User: The target is a rhodanese domain-containing protein from Ciona.

Target sequence: RESQKISVPELKLLLEKSDPLVIDVRNASEIESSGSIASKRNINIPFIDLDKELCLSNEDFKVKYGVNKPLPDGSDAIFHCMKGGRGSKAVVVAEKQGMEKARNLEGGYSLWSSQ

Starting minibinder sequence: QEIDLEELEVEIERYFGDVYEEEFSEDYIDDDLALLEEILRKLGMSPSSIKKIIKKMKKKFKKNYTKSLKGFVKAVMKLVRLAQ

Here is the predicted structure of the unmutated complex.
């Protein structure tokens, strides 16, 4: 589980050095009320849709979200939710589809926005 | 109008289902309730009914947080059955 986590300071550095795909698995209403992580590649896939949406072809995913799917091993995929619970489940979903390097933002948006 | 209780149970178990690896934690109550809200919306429950169910679940878990999926399902099913 330690290999499947990223801390807030680590994500800040990753955003400076590269272009990870940040996948917010909160409900849309949570984003409207609380905001989202500012990054070049940030999309919202509510957790209940995640397994289906990750099965889309890269073409269909790009049409729907405006960005390519994460790398097959998930090394550029950062999942998060509000406090970390849905994000940890999201990593398990991704891992079952081969994305073994996908990571969950520890503490979710709540911790991110407080720092 | 009324949501299918058998479908509700199946959907809760589907999205919460790795109980022994994803046991309920007080730290994740808000995430768990947000996920429940989305399941109820997907099944067609009205926003006002969802709000009432979520509020009652939150109060229950502040007092007597269940650590098991079975307990969570039973509590949700009871509240939904009574609301319908």
């Amino acid at each position: 589980r330690e290999s499947q986590k990223i801390s807030v300071p680590e994500l800040k550095l990753l955003l400076e050095k590269s272009d990870p795909l940040v996948i917010d698995v909160r409900n849309a209403s949570e984003i409207e009320s609380s905001g989202s992580i500012a990054s070049k590649r940030n999309i919202n896939i509510p957790f209940i849709d995640l397994d289906k949406e990750l099965c889309l072809s890269n073409e269909d995913f790009k049409v729907k979200y405006g960005v390519n799917k994460p790398l097959p091993d998930g090394s550029d995929a950062i999942f998060h939710c509000m406090k970390g619970g849905r994000g940890s489940k999201a990593v398990v979903v991704a891992e079952k589809q081969g994305m073994e390097k996908a990571r969950n933002l520890e503490g979710g948006y709540s911790l991110w926005s407080s720092q | 109008q009324e949501i299918d209780l058998e479908e509700l149970e199946v959907e809760i178990e589907r999205y919460f289902g790795d109980v022994y690896e994803e046991e309920f934690s007080e730290d994740y109550i808000d995430d768990d309730l947000a996920l429940l809200e989305e399941i109820l919306r997907k099944l067609g429950m009205s926003p006002s009914s969802i709000k009432k169910i979520i509020k009652k679940m939150k109060k229950k878990f502040k007092k007597n947080y269940t650590k098991s999926l079975k307990g969570f399902v039973k509590a949700v099913m009871k509240l939904v059955r009574l609301a319908q």

Model: Every structure and binding outcome discussed here is a computed prediction, not a measurement.

User: What does the swap E38K do to the binder?

Model: It brings a large predicted loss. Glu38, in the binder's second helix, hydrogen-bonds to target Asn27 and rests against Asn27 and Ile48. With lysine there, the binder cannot be placed reliably on the target. Reversing the charge and removing a hydrogen-bond acceptor probably both suit this site poorly. The starting design remains the template, the sequence on which variants are built.

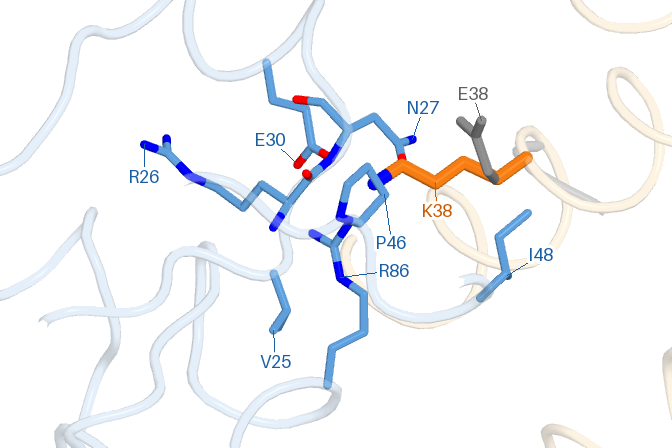
E38K is laid onto the earlier pose near target Asn27, Ile48 and Arg86, with the old side chain gray, the new one orange and target residues blue. Here and below, any dashes link polar atoms that lie close in one sampled model; the description keeps to bonds found in a majority of the models.

User: What about L35D, in the same helix?

Model: This variant is a far poorer predicted binder. Leu35 lies against target Phe47 and Arg86, whereas aspartate meets Ile48 and Arg86 and leaves Phe47. Some contacts form elsewhere, but two salt bridges disappear, as does the hydrogen bond from binder Asp31 to target Met82. A charge is probably a costly replacement for leucine beside an aromatic ring. The template keeps Leu35.

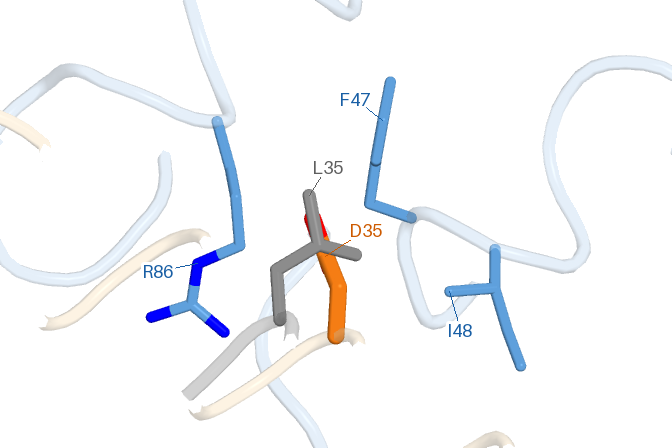
L35D is shown with target Phe47, Ile48 and Arg86.

User: And Y15R, in the first helix?

Model: It is predicted to be damaging. Tyr15 covers target Phe47 and Ile48 and hydrogen-bonds to the Ile48 backbone. Arginine keeps both Ile48 interactions and forms a salt bridge with target Asp51, while binder Lys42 gains one with target Asp49. The Phe47 contact goes, however, and a long cationic side chain may fit this hydrophobic patch badly. Tyrosine stays.

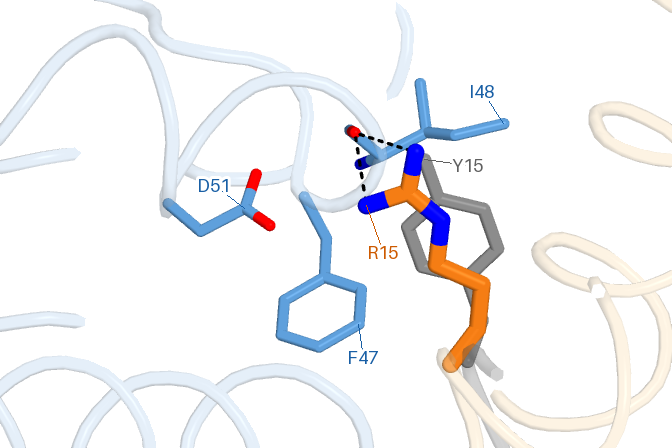
Y15R appears beside target Phe47, Ile48 and Asp51.

User: How does D27K fare?

Model: It is predicted to be tolerated, with no real change. Aspartate and lysine alike only graze target Lys83 from this binder loop position, so there seems to be little interaction to disturb. The swap is not carried forward.

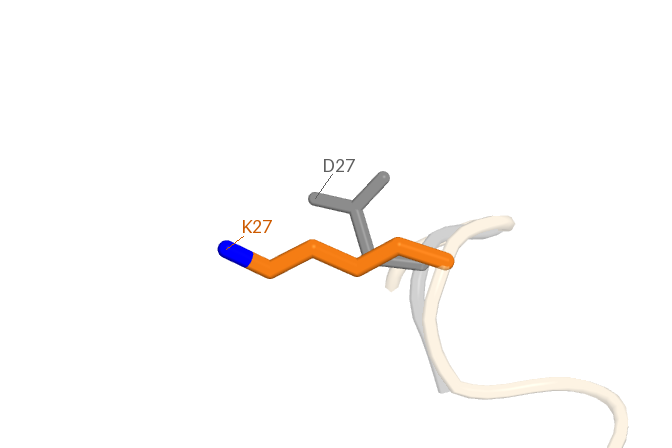
D27K is shown with no target residue close enough to draw.

User: What happens with D30E?

Model: That is a predicted gain. Asp30, early in the binder's second helix, forms a salt bridge with target Lys83. Glutamate instead lies against both Met82 and Lys83, and its extra methylene may let it fit along this target loop more closely. The gain comes despite losing that salt bridge and another between binder Asp18 and target Lys96. The D30E variant becomes the template.

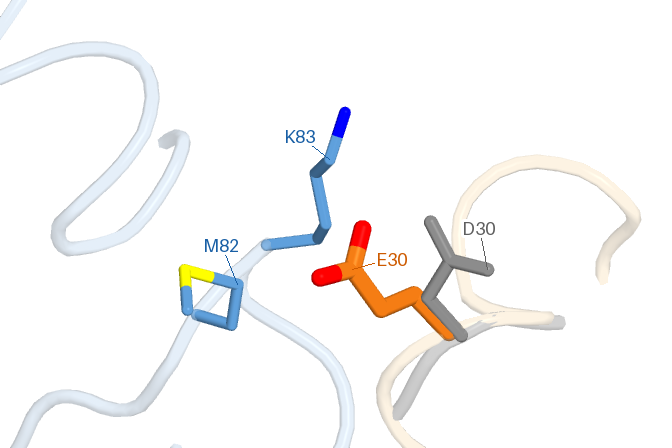
D30E is shown next to target Met82 and Lys83.

User: What does Y28N do on that template?

Model: It makes a poorer predicted binder. Tyr28, in the binder's loop, lies across target Lys83, Gly84 and Gly85, while asparagine only brushes the glycines. Glycines leave the backbone exposed, and a broad ring probably covers it better than a small amide. Binder Glu30 also trades its contact with target Met82 for a salt bridge to Lys83, and binder Ala34 loses its hydrogen bond to target Asn27. Tyr28 is retained.

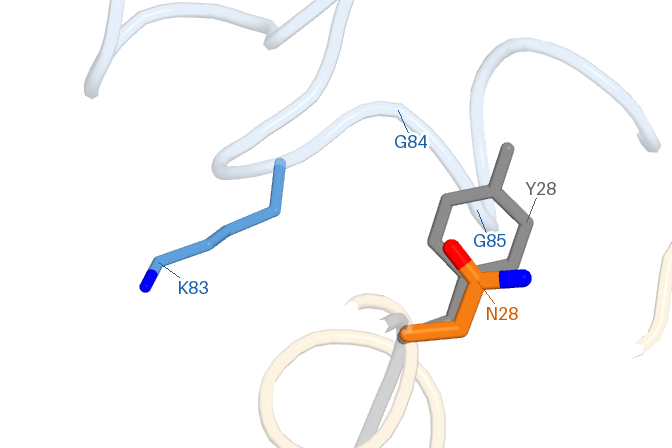
Y28N is shown against target Lys83, Gly84 and Gly85.

User: What if position 15 takes an acid, Y15D?

Model: Predicted binding is about the same. Aspartate still touches target Ile48 but gives up the Phe47 contact and the backbone hydrogen bond. Neither seems essential on this template, so losing Phe47 is unlikely to explain the arginine result by itself. The template keeps Tyr15.

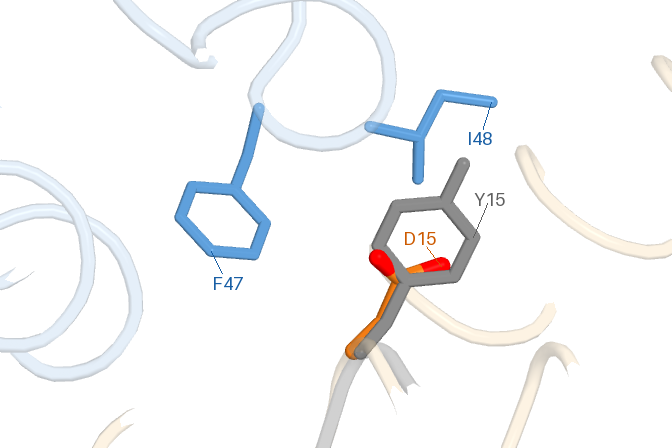
Y15D is shown with target Phe47 and Ile48.

User: How about Y20E, in the binder's loop?

Model: The prediction is neutral. Neither tyrosine nor glutamate holds a lasting contact with the target here, which may be why such different chemistry matters so little. The template is unchanged.

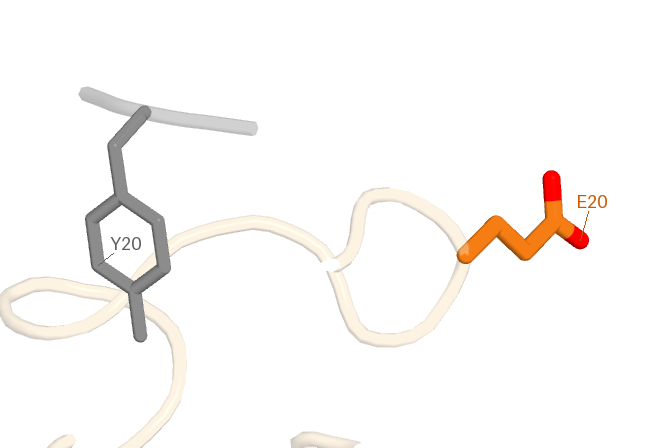
Y20E is shown with the old binder laid onto the new pose and no target residue within drawing range.

User: And Y20P?

Model: Proline is also predicted to be tolerated. Like the tyrosine, it makes no consistent target contact. A hydrogen bond appears between binder Glu23 and target Ser88, but with no overall benefit, so Tyr20 stays.

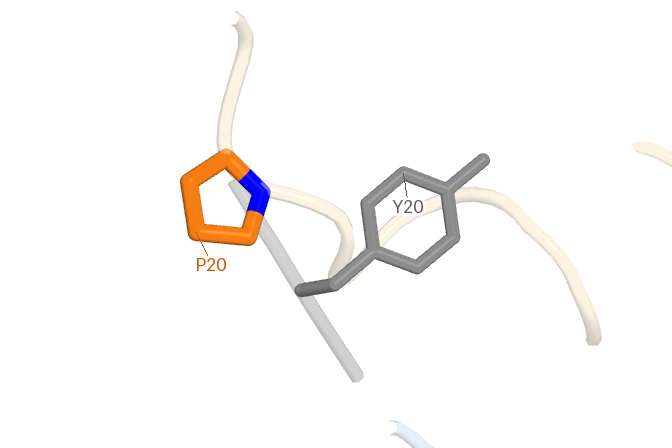
Y20P is shown with the old binder overlaid on the new pose and no target residue near enough to draw.

User: What is the effect of D31L?

Model: It is predicted to be severely damaging. Asp31, in the binder's second helix, hydrogen-bonds to the backbone of target Met82, Lys83, Gly84 and Gly85, touches Cys81 and forms a salt bridge with Arg86. Backbone amides beside an arginine make a classic cradle for an anion. Leucine offers neither charge nor hydrogen-bond acceptors, which likely explains why no dependable binding arrangement emerges. The swap is dropped.

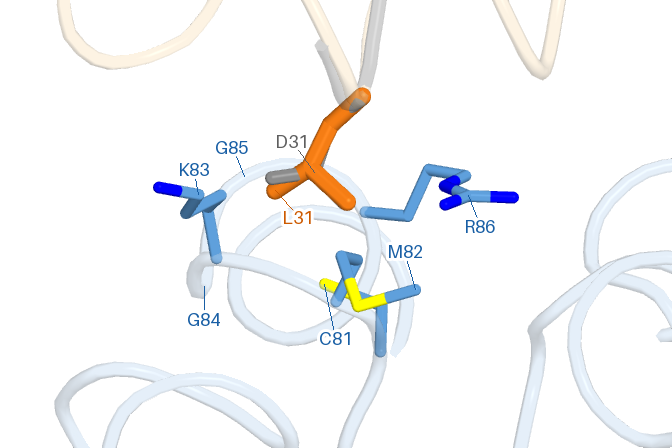
D31L is laid onto the earlier pose beside the target stretch from Cys81 to Arg86.

User: What comes of K42R?

Model: This swap is predicted to be advantageous. Lys42, late in the binder's second helix, leans on target Ile48. Arginine keeps that contact and adds a salt bridge with target Asp49, perhaps because its broad guanidinium group reaches the acid more easily.

Elsewhere, binder Tyr20 gains contacts with target Phe47 and Val93, and binder Glu21 pairs with target Arg1, while binder Tyr15 loses its hydrogen bond to Ile48. The benefit may therefore extend beyond the local salt bridge. The template now carries D30E and K42R.

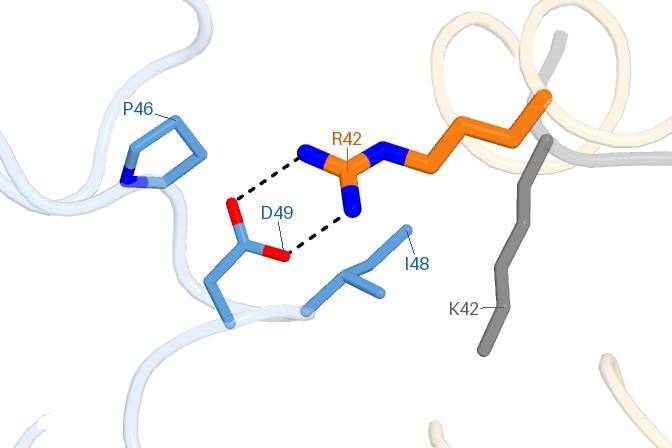
K42R is shown with target Pro46, Ile48 and Asp49.

User: What does the same exchange do in the third helix, K52R?

Model: It leaves predicted binding essentially level. Neither side chain engages the target consistently from binder position 52, so arginine apparently has no partner to exploit. Lys52 remains.

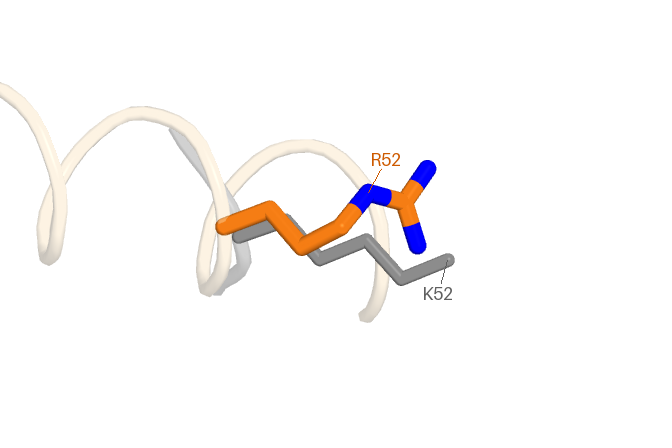
K52R is shown with no target residue in drawing range.

User: How does D27K behave on the current template?

Model: This time it is a predicted loss. Both residues still only skim target Lys83, so the contacts do not explain the difference. A swap tolerated on one template need not be tolerated on another. Asp27 is kept.

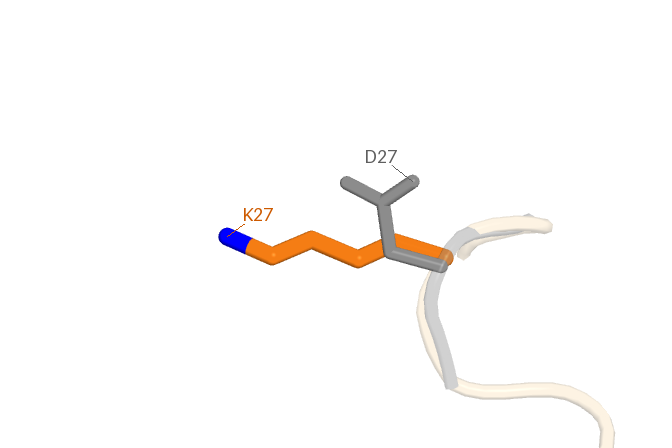
D27K is shown on this template, with no target residue close enough to include.

User: What about A34T?

Model: The variant is a poorer predicted binder. Ala34, in the binder's second helix, hydrogen-bonds through its backbone to target Asn27. Threonine loses that bond and touches target Arg86 instead. Binder Tyr20 also leaves target Phe47, Lys89 and Val92, and new contacts from binder Arg14, Tyr15 and Val19 do not appear to compensate. The bulkier, branched side chain may shift how the helix sits. Alanine stays.

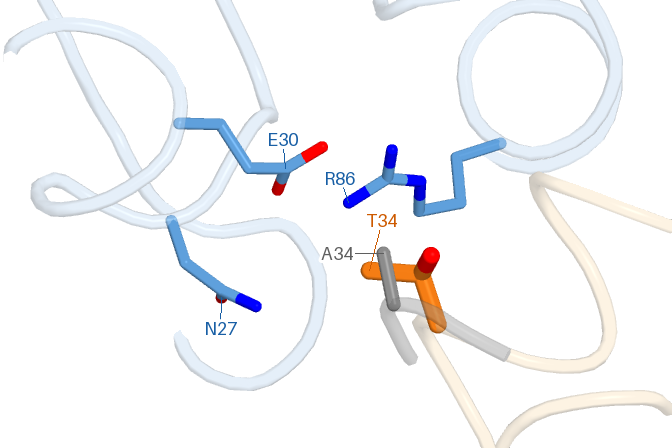
A34T is shown among target Asn27, Glu30 and Arg86.

User: And D18V, in the loop?

Model: It is predicted to be tolerated, without a gain. Asp18 has no stable target contact in this template, whereas valine nestles against target Phe47, Lys89, Val92 and Val93. Binder Val19 and Ile39 add contacts too, but Tyr20 withdraws from Phe47, Lys89 and Val92. One hydrophobic residue seems simply to replace another on the same patch. The swap is not adopted.

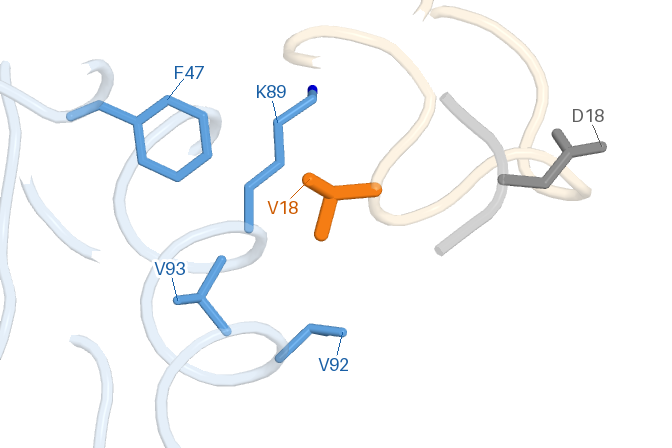
D18V is shown by target Phe47, Lys89, Val92 and Val93, with the old binder laid onto the new pose.

User: What does E22R change?

Model: It gives a predicted loss. Glu22, in the binder's loop, lightly touches target Gly85, Ser88 and Lys89, while arginine keeps no regular contact. Binder Tyr20 loses target Phe47 and Val92, and binder Glu21 loses its salt bridge to target Arg1. A positive charge near Lys89 may push the loop out of place. The template retains Glu22.

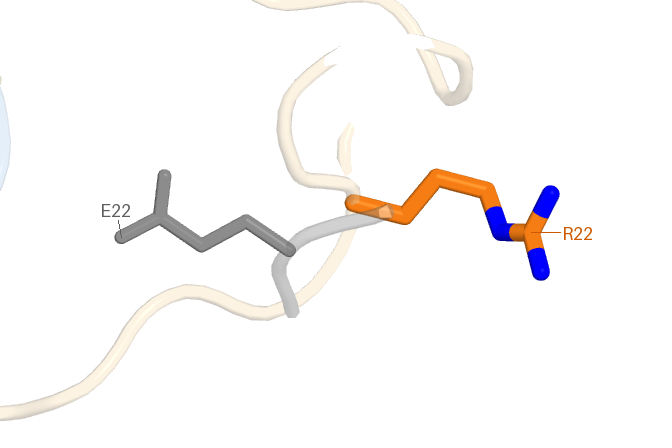
E22R is shown with the old binder placed on the new pose and no target residue near enough to draw.

User: How does D31N turn out?

Model: The predicted loss is large. Asp31 bonds to the target backbone from Met82 to Gly85 and pairs with Arg86, but with asparagine the binder finds no reliable position. Asparagine is nearly the same size and can still hydrogen-bond, so this result and the leucine result together point to the negative charge as the key feature. Asp31 stays.

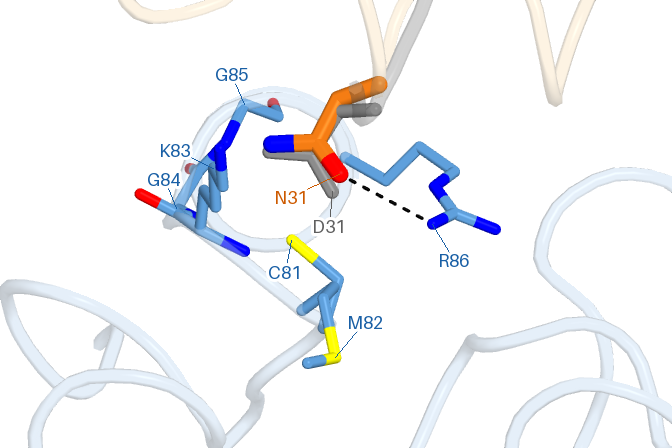
D31N is laid onto the earlier pose alongside target Cys81 through Arg86.

User: What about Y20W?

Model: It is predicted to be damaging. In this template Tyr20 sits against target Phe47, Lys89, Val92 and Val93. Tryptophan fails to settle on the target, and the salt bridge from binder Glu21 to target Arg1 disappears. The larger ring may not fit this loop arrangement. Glutamate and proline were tolerated on an earlier template, where Tyr20 had no lasting contact to lose. Tyrosine is kept.

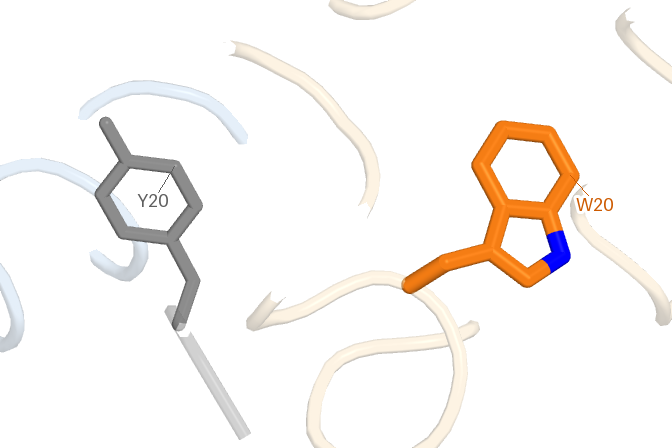
Y20W is shown with the old binder laid onto the new pose and no target residue close enough to appear.

User: Which design comes out best overall?

Model: The one carrying D30E and K42R. It is a far better predicted binder than the starting design, and its interface is modelled with confidence.

Its sequence is: QEIDLEELEVEIERYFGDVYEEEFSEDYIEDDLALLEEILRRLGMSPSSIKKIIKKMKKKFKKNYTKSLKGFVKAVMKLVRLAQ

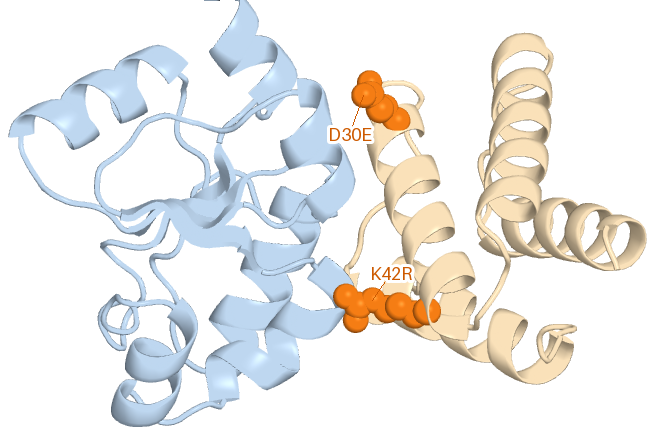
The whole final complex is shown with the target pale blue, the binder pale orange and the side chains changed by D30E and K42R as orange spheres.

User: What does this target want from a binder?

Model: Above all, the predictions favor an aspartate at binder position 31, held by the target backbone from Met82 to Gly85 and by Arg86. Along the same helix they strongly favor hydrophobic Leu35 against target Phe47, and Glu38 beside target Asn27 and Ile48. They also prefer glutamate at 30 along target Met82 and Lys83, a small alanine at 34, and arginine at 42 reaching target Asp49.

In the binder's loop, they favor aromatic Tyr28 over the target's glycines and hydrophobic cover for target Phe47, Val92 and Val93, which either Tyr20 or a valine at 18 can supply. Position 15 accepts tyrosine or aspartate.

The predictions argue most strongly against removing the charge at 31, reversing it at 38 or putting an acid at 35. They also disfavor arginine at 15 or 22, asparagine at 28, threonine at 34 and, in the final template, lysine at 27 or tryptophan at 20.